Substitutions in a minibinder against a bacterial Fis family transcriptional regulator

Target, a Fis family transcriptional regulator: MSKTNAKKEKANPHRGSTLDDFLDEEGIREEATAKAAKKALAWQFAQAMREQKVTKAALARRMKTSRAQLDRLLDPENESVTLKTLARAAEILGMRVQIELLDS

Starting binder: MKYFLDVEFSPELIGPKSFTTNASLSISDENGKEHGPGKTIRITIENKNLPEPISEKKAKEIFELQKKIFQEEAEKALEKFKALN

The two are predicted to dock like this:
């Protein structure tokens, strides 16, 4: 077994890999809230595109990325959107997104 | 064993083009034992390119959608918790 007793595969300490990697540093309840957060963000990006009348094709072109990468950002069920993709889309759409995990 | 799910969801406009959402999940059982609270997630979004401030109607639409998303994931988490306990 390549990992000892982690709740998930060992997370990469590199913070720039995927949004899921960033959020998965916590337990099972945090996993559920992380999935909800990712879905909510996907919907918010889609909503911002609608309100600004920006098409997927136009956004992908402005991001200099593939349609497939953009589809990952906008798919609430997709597991592998990268923080780089998120940051690029946010910049182009004029969005600032902050995610915090707080002890309750 | 019966379990009860509580999702606290506290969205709020914090500026003309920005809002925050606080959400947390807790699980209790029929014997009154709490299996939470866990962590609260806070998502803050500002969208400078909006042509108009977020209206009360639009804010309600955003918050209702976010509430639905968090409730659906919380119910999945409860099922997973029950399978482990």
């Amino acid at each position: 077994m390549s990992k000892t007793n982690a709740k998930k595969e060992k997370a990469n300490p590199h913070r720039g890999s995927t949004l899921d990697d960033f959020l998965d540093e916590e337990g099972i309840r945090e996993e559920a809230t992380a999935k909800a957060a990712k879905k909510a963000l996907a919907w918010q990006f889609a909503q911002a595109m609608r309100e600004q009348k920006v098409t997927k094709a136009a956004l992908a072109r402005r991001m200099k990325t593939s349609r497939a990468q953009l589809d990952r950002l906008l798919d609430p069920e997709n597991e592998s959107v990268t923080l780089k993709t998120l940051a690029r889309a946010a910049e182009i759409l004029g969005m600032r997104v902050q995610i915090e995990l707080l002890d309750s | 064993m019966k379990y009860f799910l509580d999702v606290e969801f506290s969205p709020e406009l914090i500026g003309p083009k920005s809002f925050t959402t606080n959400a947390s999940l807790s699980i209790s059982d029929e014997n009154g034992k709490e299996h939470g609270p866990g962590k609260t997630i806070r998502i803050t979004i500002e969208n400078k390119n909006l042509p108009e401030p977020i209206s009360e109607k639009k804010a309600k639409e955003i918050f209702e959608l976010q509430k639905k998303i968090f409730q659906e994931e919380a119910e999945k988490a409860l099922e997973k918790f029950k399978a482990l306990n």

All structures and outcomes described here are computed predictions and have not been verified by experiment.

1. E46Q alters a residue in the binder's third strand whose backbone hydrogen-bonds to that of the target's R96. It is predicted to render the binder far less potent, and the starting design is kept. No reliable binding arrangement emerges, which the old contact does not explain, since glutamine offers the same backbone.

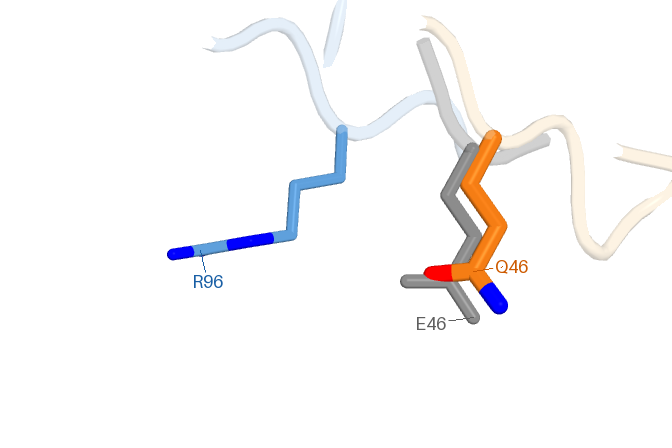
E46Q beside target R96, with the old side chain in gray, the new one in orange and the target residue in blue. Only one of the repeated predictions is pictured each time, with dashes for its possible hydrogen bonds; a bond that most other predictions lack is treated as absent in the text.

2. K80V replaces a lysine in the binder's helix that rests against the target's I28 and forms a salt bridge with its E31. Once it is made, the binder is expected to grip more tightly, and this becomes the best design so far. Valine gives up the bridge but keeps I28, while binder H35 and F81 gain contact with target E25, and binder L84 with target L23. The added packing may outweigh the lost charge pair.

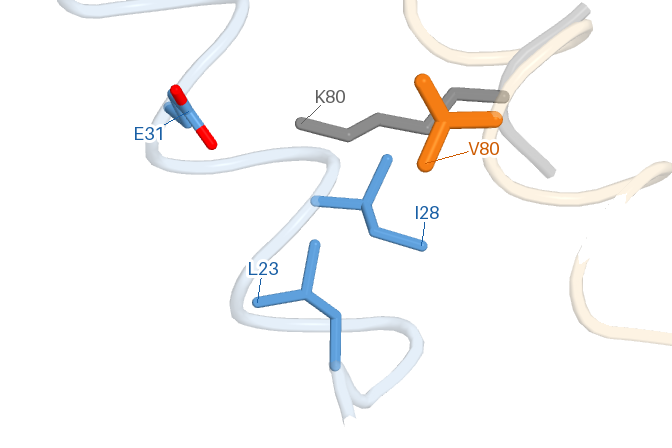
K80V with target L23, I28 and E31.

3. S26A/F81L changes a second-strand serine that grazes target R29 and a helix phenylalanine lying against target E25 and I28. Following these substitutions, predicted binding is sharply reduced, and both are dropped. A26 has no stable contact, L81 keeps both partners, and binder L84 loses target L23. Packing near the helix end may loosen, but neither substitution can be singled out.

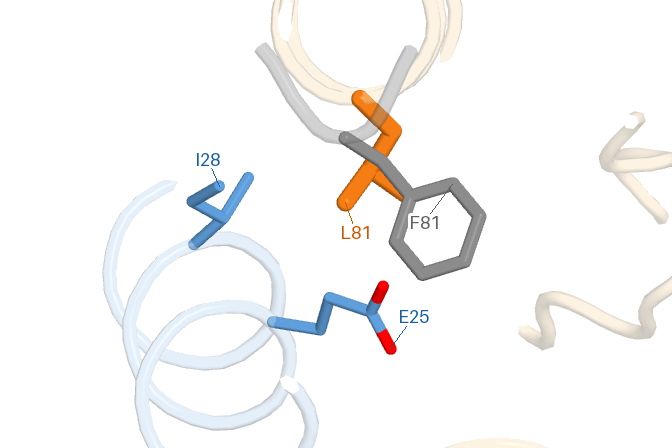
F81L with target E25 and I28.

4. N49D alters a loop residue that touches target Q52 and L93 and hydrogen-bonds to the L93 backbone. Against the best design so far, the variant is computed to be far worse and is discarded. The model cannot place it with confidence. Aspartate lacks the amide hydrogens of asparagine, so it probably cannot sustain the hydrogen bond.

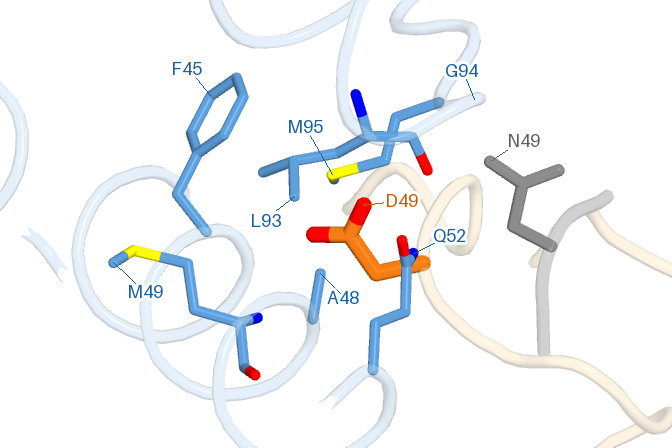
N49D, overlaid on the earlier design's pose, near target Q52, L93, G94 and M95.

5. K58E reverses the charge of a helix residue that contacts target Q47 and pairs with target E51. It probably impairs binding severely, according to the model, so K58 stays. The variant has no well-defined bound position, perhaps because two glutamates would now repel each other.

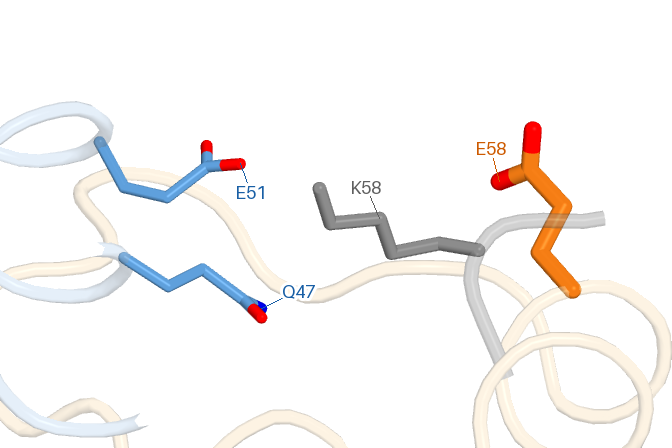
K58E, overlaid on the earlier design's pose, with target Q47 and E51.

6. R42Y/K48D removes two positive charges. Binder R42 pairs with target E100 through both backbone and salt bridge and lies against target L102, while binder K48 bonds to the backbone of target G94, near the like-charged R96. Our model suggests that the pair greatly hinders recognition, and it is not retained. No dependable complex results. Losing the salt bridge may contribute, although the two effects cannot be separated.

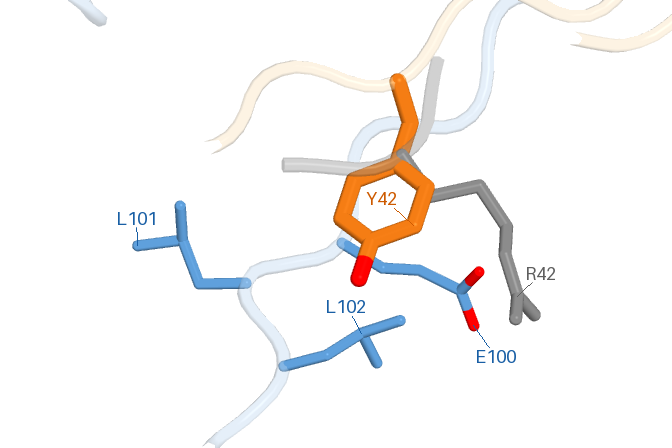
R42Y, overlaid on the earlier design's pose, with target E100, L101 and L102.

7. I41M/A77S changes a strand residue nestled against target T33, I99 and L101, and a helix residue that brushes target I28 and A32. The pair renders the binder far less potent in the prediction and is set aside. Its placement is uncertain. Flexible methionine may fit less well than branched isoleucine, or polar serine may suit its nonpolar neighbors poorly.

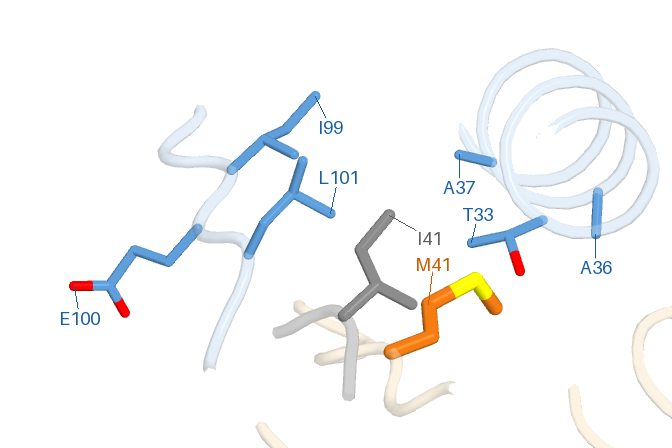
I41M, overlaid on the earlier design's pose, near target T33, I99 and L101.

8. T44I alters a strand residue whose backbone pairs with target Q98. With it in place, the binder is expected to grip more loosely than the best design so far, so T44 remains. Isoleucine keeps the pairing and adds packing against Q98, but binder I69 loses target A40 and binder L84 loses target L23. The local gain may come at the cost of how the helix sits.

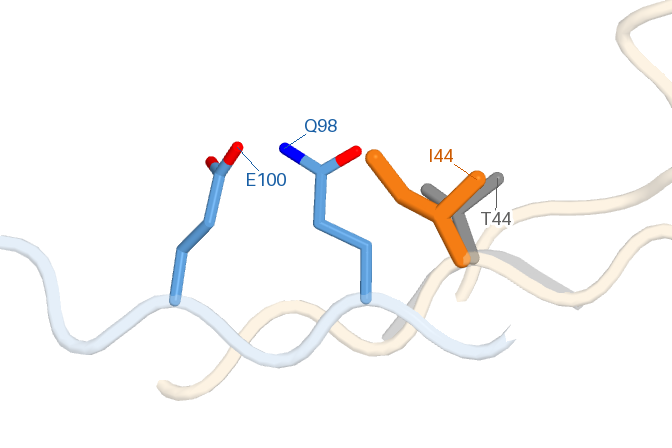
T44I with target Q98 and E100.

9. H35R replaces a loop histidine that touches target E25 and makes a backbone hydrogen bond to target R29. Following the substitution, modelled binding is essentially unaltered, and H35 is kept. Arginine preserves both contacts and adds a salt bridge to E25, while binder L84 loses target L23. Gain and loss may cancel.

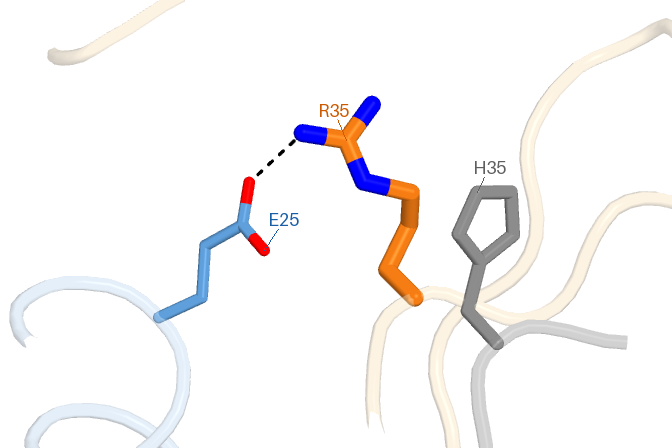
H35R with target E25.

10. N47L changes a strand residue that hydrogen-bonds to target Q52 and rests on target M95. Compared with the best design so far, it is computed to be much worse and is rejected. No convincing bound arrangement appears. Leucine is similar in size but has no polar group, which suggests that the amide matters here.

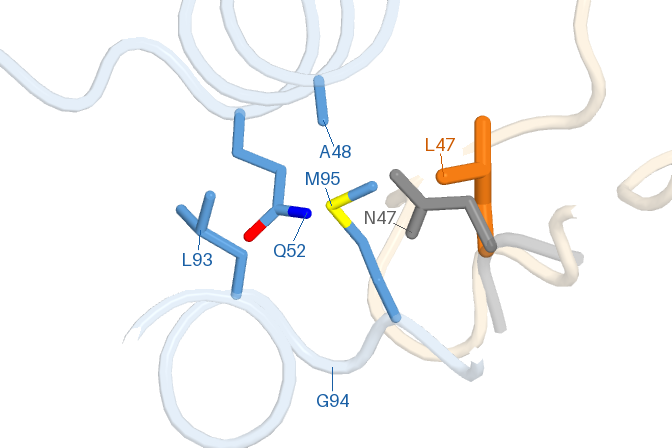
N47L near target Q52, L93 and M95.

11. K48L replaces the loop lysine that bonds to the backbone of target G94 and sits near target R96. The model indicates that it probably impairs binding greatly, so K48 stays. The variant cannot be positioned reliably. The contacts do not explain this, since the backbone remains available and a possible repulsion is removed.

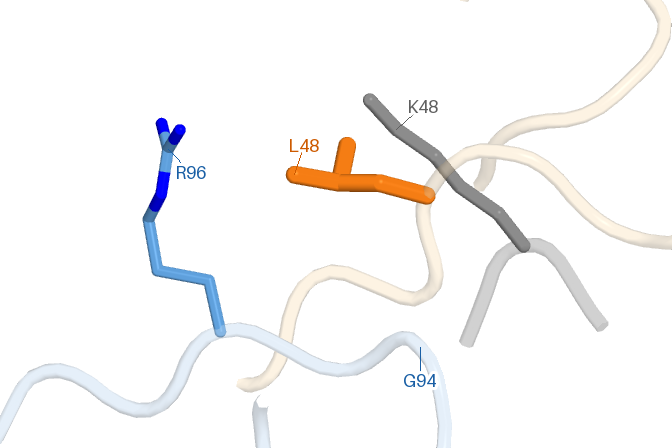
K48L with target G94 and R96.

12. G36L adds a side chain where a binder loop only skims target E25 and R29. Our model suggests that it enhances recognition, and it is carried forward alongside K80V. Leucine settles against E25, binder H35 gives up its contacts with E25 and R29, and binder K39 now lies against R29 despite their like charges. The leucine plausibly fills space that glycine leaves empty.

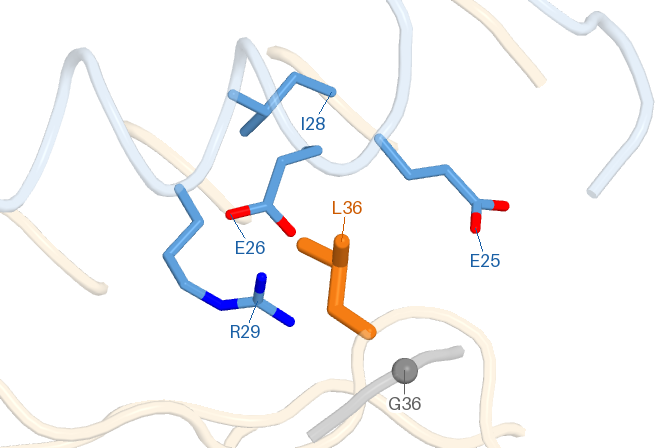
G36L with target E25, E26, I28 and R29.

13. I69W enlarges a helix residue seated against target A36, K39 and W43. It is predicted to render the binder much less potent and is not adopted. The model finds no trustworthy complex, probably because the indole ring is too bulky for the space between the two helices.

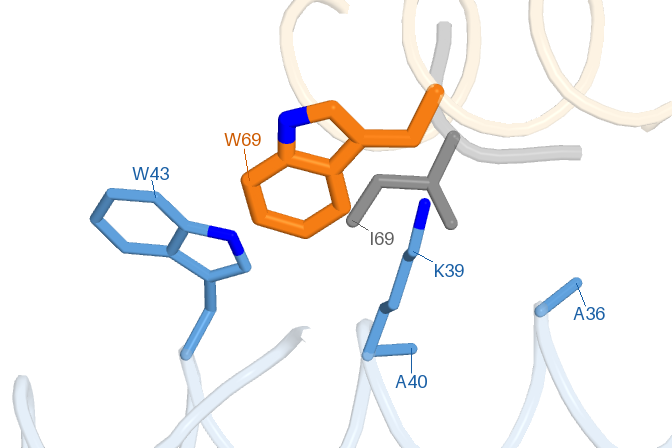
I69W, overlaid on the earlier design's pose, with target A36, K39, A40 and W43.

14. I41L/N47L alters two third-strand residues, the first touching target T33, I99 and L101 and the second target M95. Once both are made, the binder is expected to grip far more loosely, and neither is kept. L47 still meets M95, but L41 retains only T33. Binder T40 loses its packing against target L102, and binder K58 trades target Q47 for a salt bridge with E51. Poorer strand packing may contribute, but N47L alone is already damaging in step 10.

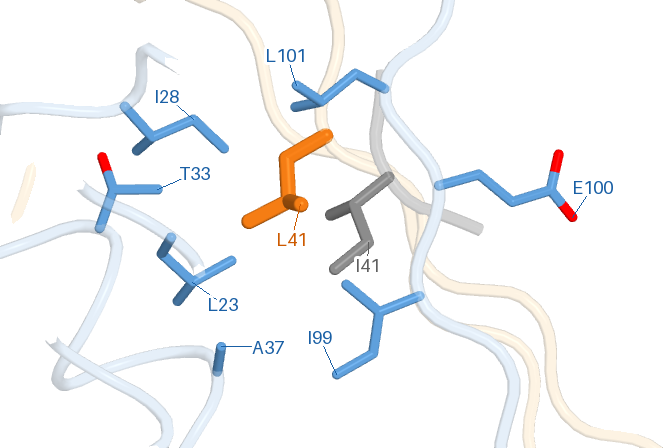
I41L near target T33, A37, I99 and L101.

15. L36Q puts a polar side chain in place of the loop leucine that touches target E25. Following this change, predicted binding is reduced, so L36 stays. Glutamine finds no lasting contact, binder K39 leaves target R29, and binder E46 loses a salt bridge with target R96. Together with step 12, this suggests that position 36 benefits from nonpolar packing more than from size alone.

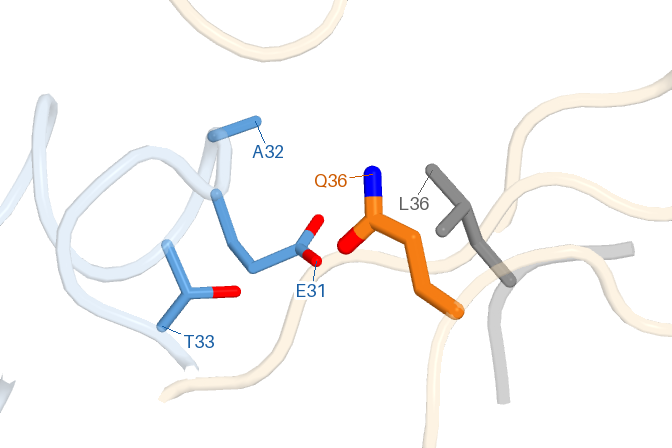
L36Q, with the old binder overlaid on the new pose, near target E31, A32 and T33.

16. L25F/V80K enlarges a second-strand residue in faint contact with target R29 and A32, and restores lysine where valine touches target I28. Against the best design so far, the pair is computed to be better, and both are carried forward. F25 lies against R29 and A32, while K80 keeps I28 and regains the bridge to target E31, near the like-charged K35. Binder L84 gains target D24, and binder F70 loses target A36. Since valine is preferred in step 2, the aromatic ring may supply the gain, but no variant isolates it.

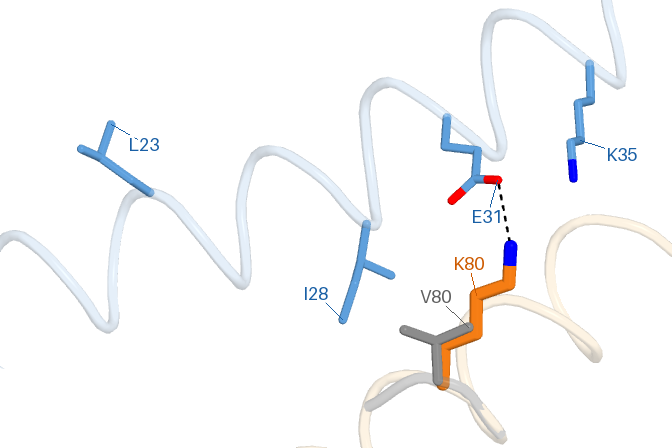
V80K with target L23, I28, E31 and K35.

17. E46K reverses the charge of the strand residue paired with the backbone of target R96. It probably makes little difference to modelled binding, and E46 is retained. The backbone bond persists. A negative charge therefore seems unnecessary in this design, which leaves the result of step 1 unexplained.

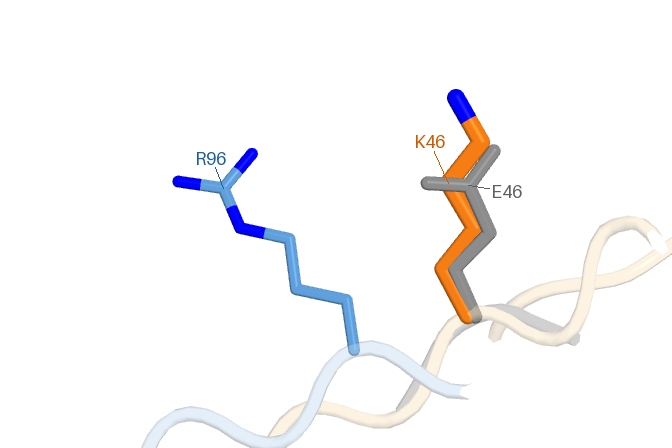
E46K with target R96.

18. A77I enlarges the helix alanine that lightly touches target I28 and A32. Our model suggests that it strongly hinders recognition, so A77 stays. Isoleucine presses on both residues, and binder I45 and F70 gain target V97 and A36, respectively. However, binder K48, Q66 and K80 lose packing against target G94, A40 and I28, respectively. The extra bulk may wedge the helix out of position.

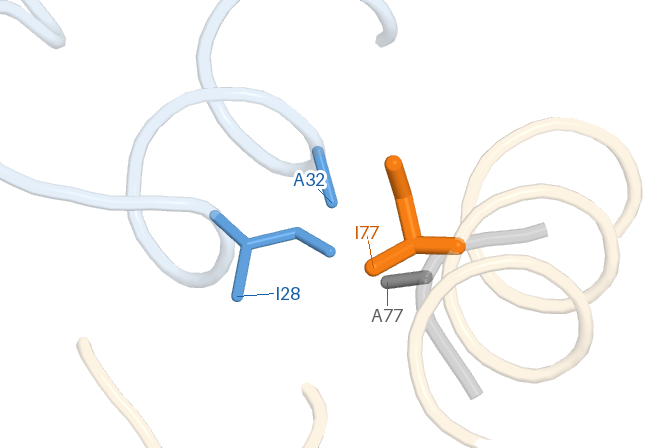
A77I with target I28 and A32.

19. F25R replaces the ring lying against target R29 and A32 with a charged side chain. It is predicted to render the binder less potent, and F25 is kept. Arginine instead forms a salt bridge with target E30. Binder F70 regains target A36, but binder P37, K80 and F81 lose contacts with target R29, I28 and E25, respectively. The new charge pair apparently cannot make up for these losses.

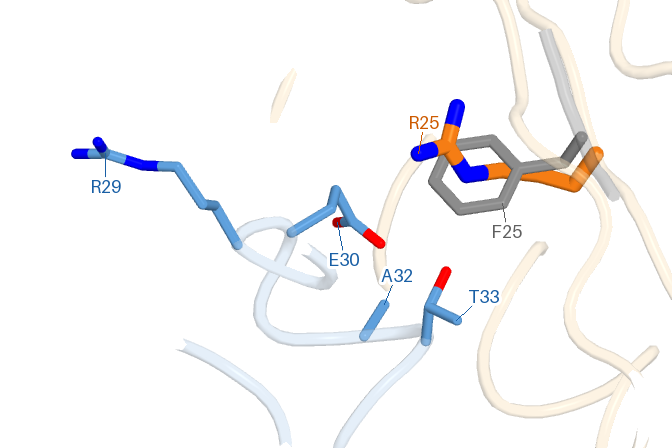
F25R with target R29, E30, A32 and T33.

The best design overall comes from step 16. It differs from the start by L25F/G36L and is predicted to bind far better, with a confidently modelled interface.

Final binder: MKYFLDVEFSPELIGPKSFTTNASFSISDENGKEHLPGKTIRITIENKNLPEPISEKKAKEIFELQKKIFQEEAEKALEKFKALN

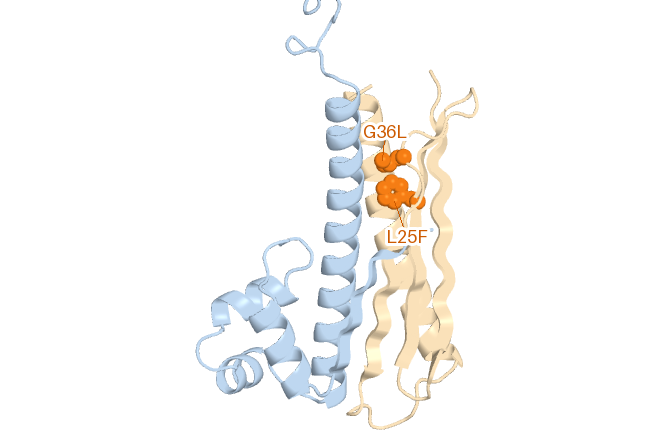
The whole final complex, with the target in pale blue, the binder in pale orange and side chains that differ from the start as orange spheres.

The predictions favor a binder whose residues 40 to 48 pair, backbone to backbone, with the target from L102 to G94. Along and beside this strand, they favor branched I41 against target T33, I99 and L101, and positive R42 beside target E100, although both are varied only in combination. Polar T44, N47, K48 and N49 are best retained, as is the positive K58 near target E51.

Against the target's helices, the predictions favor a medium-sized nonpolar side chain at binder position 69, a small one at 77, an aromatic ring at 25 and leucine at 36. Position 80 can meet target I28 with either valine or lysine. The changes to avoid are added bulk at 69 or 77, negative charge at 49 or 58, nonpolar replacements at 44, 47 or 48, and polar ones at 25 or 36. An added salt bridge is not by itself enough to improve predicted binding.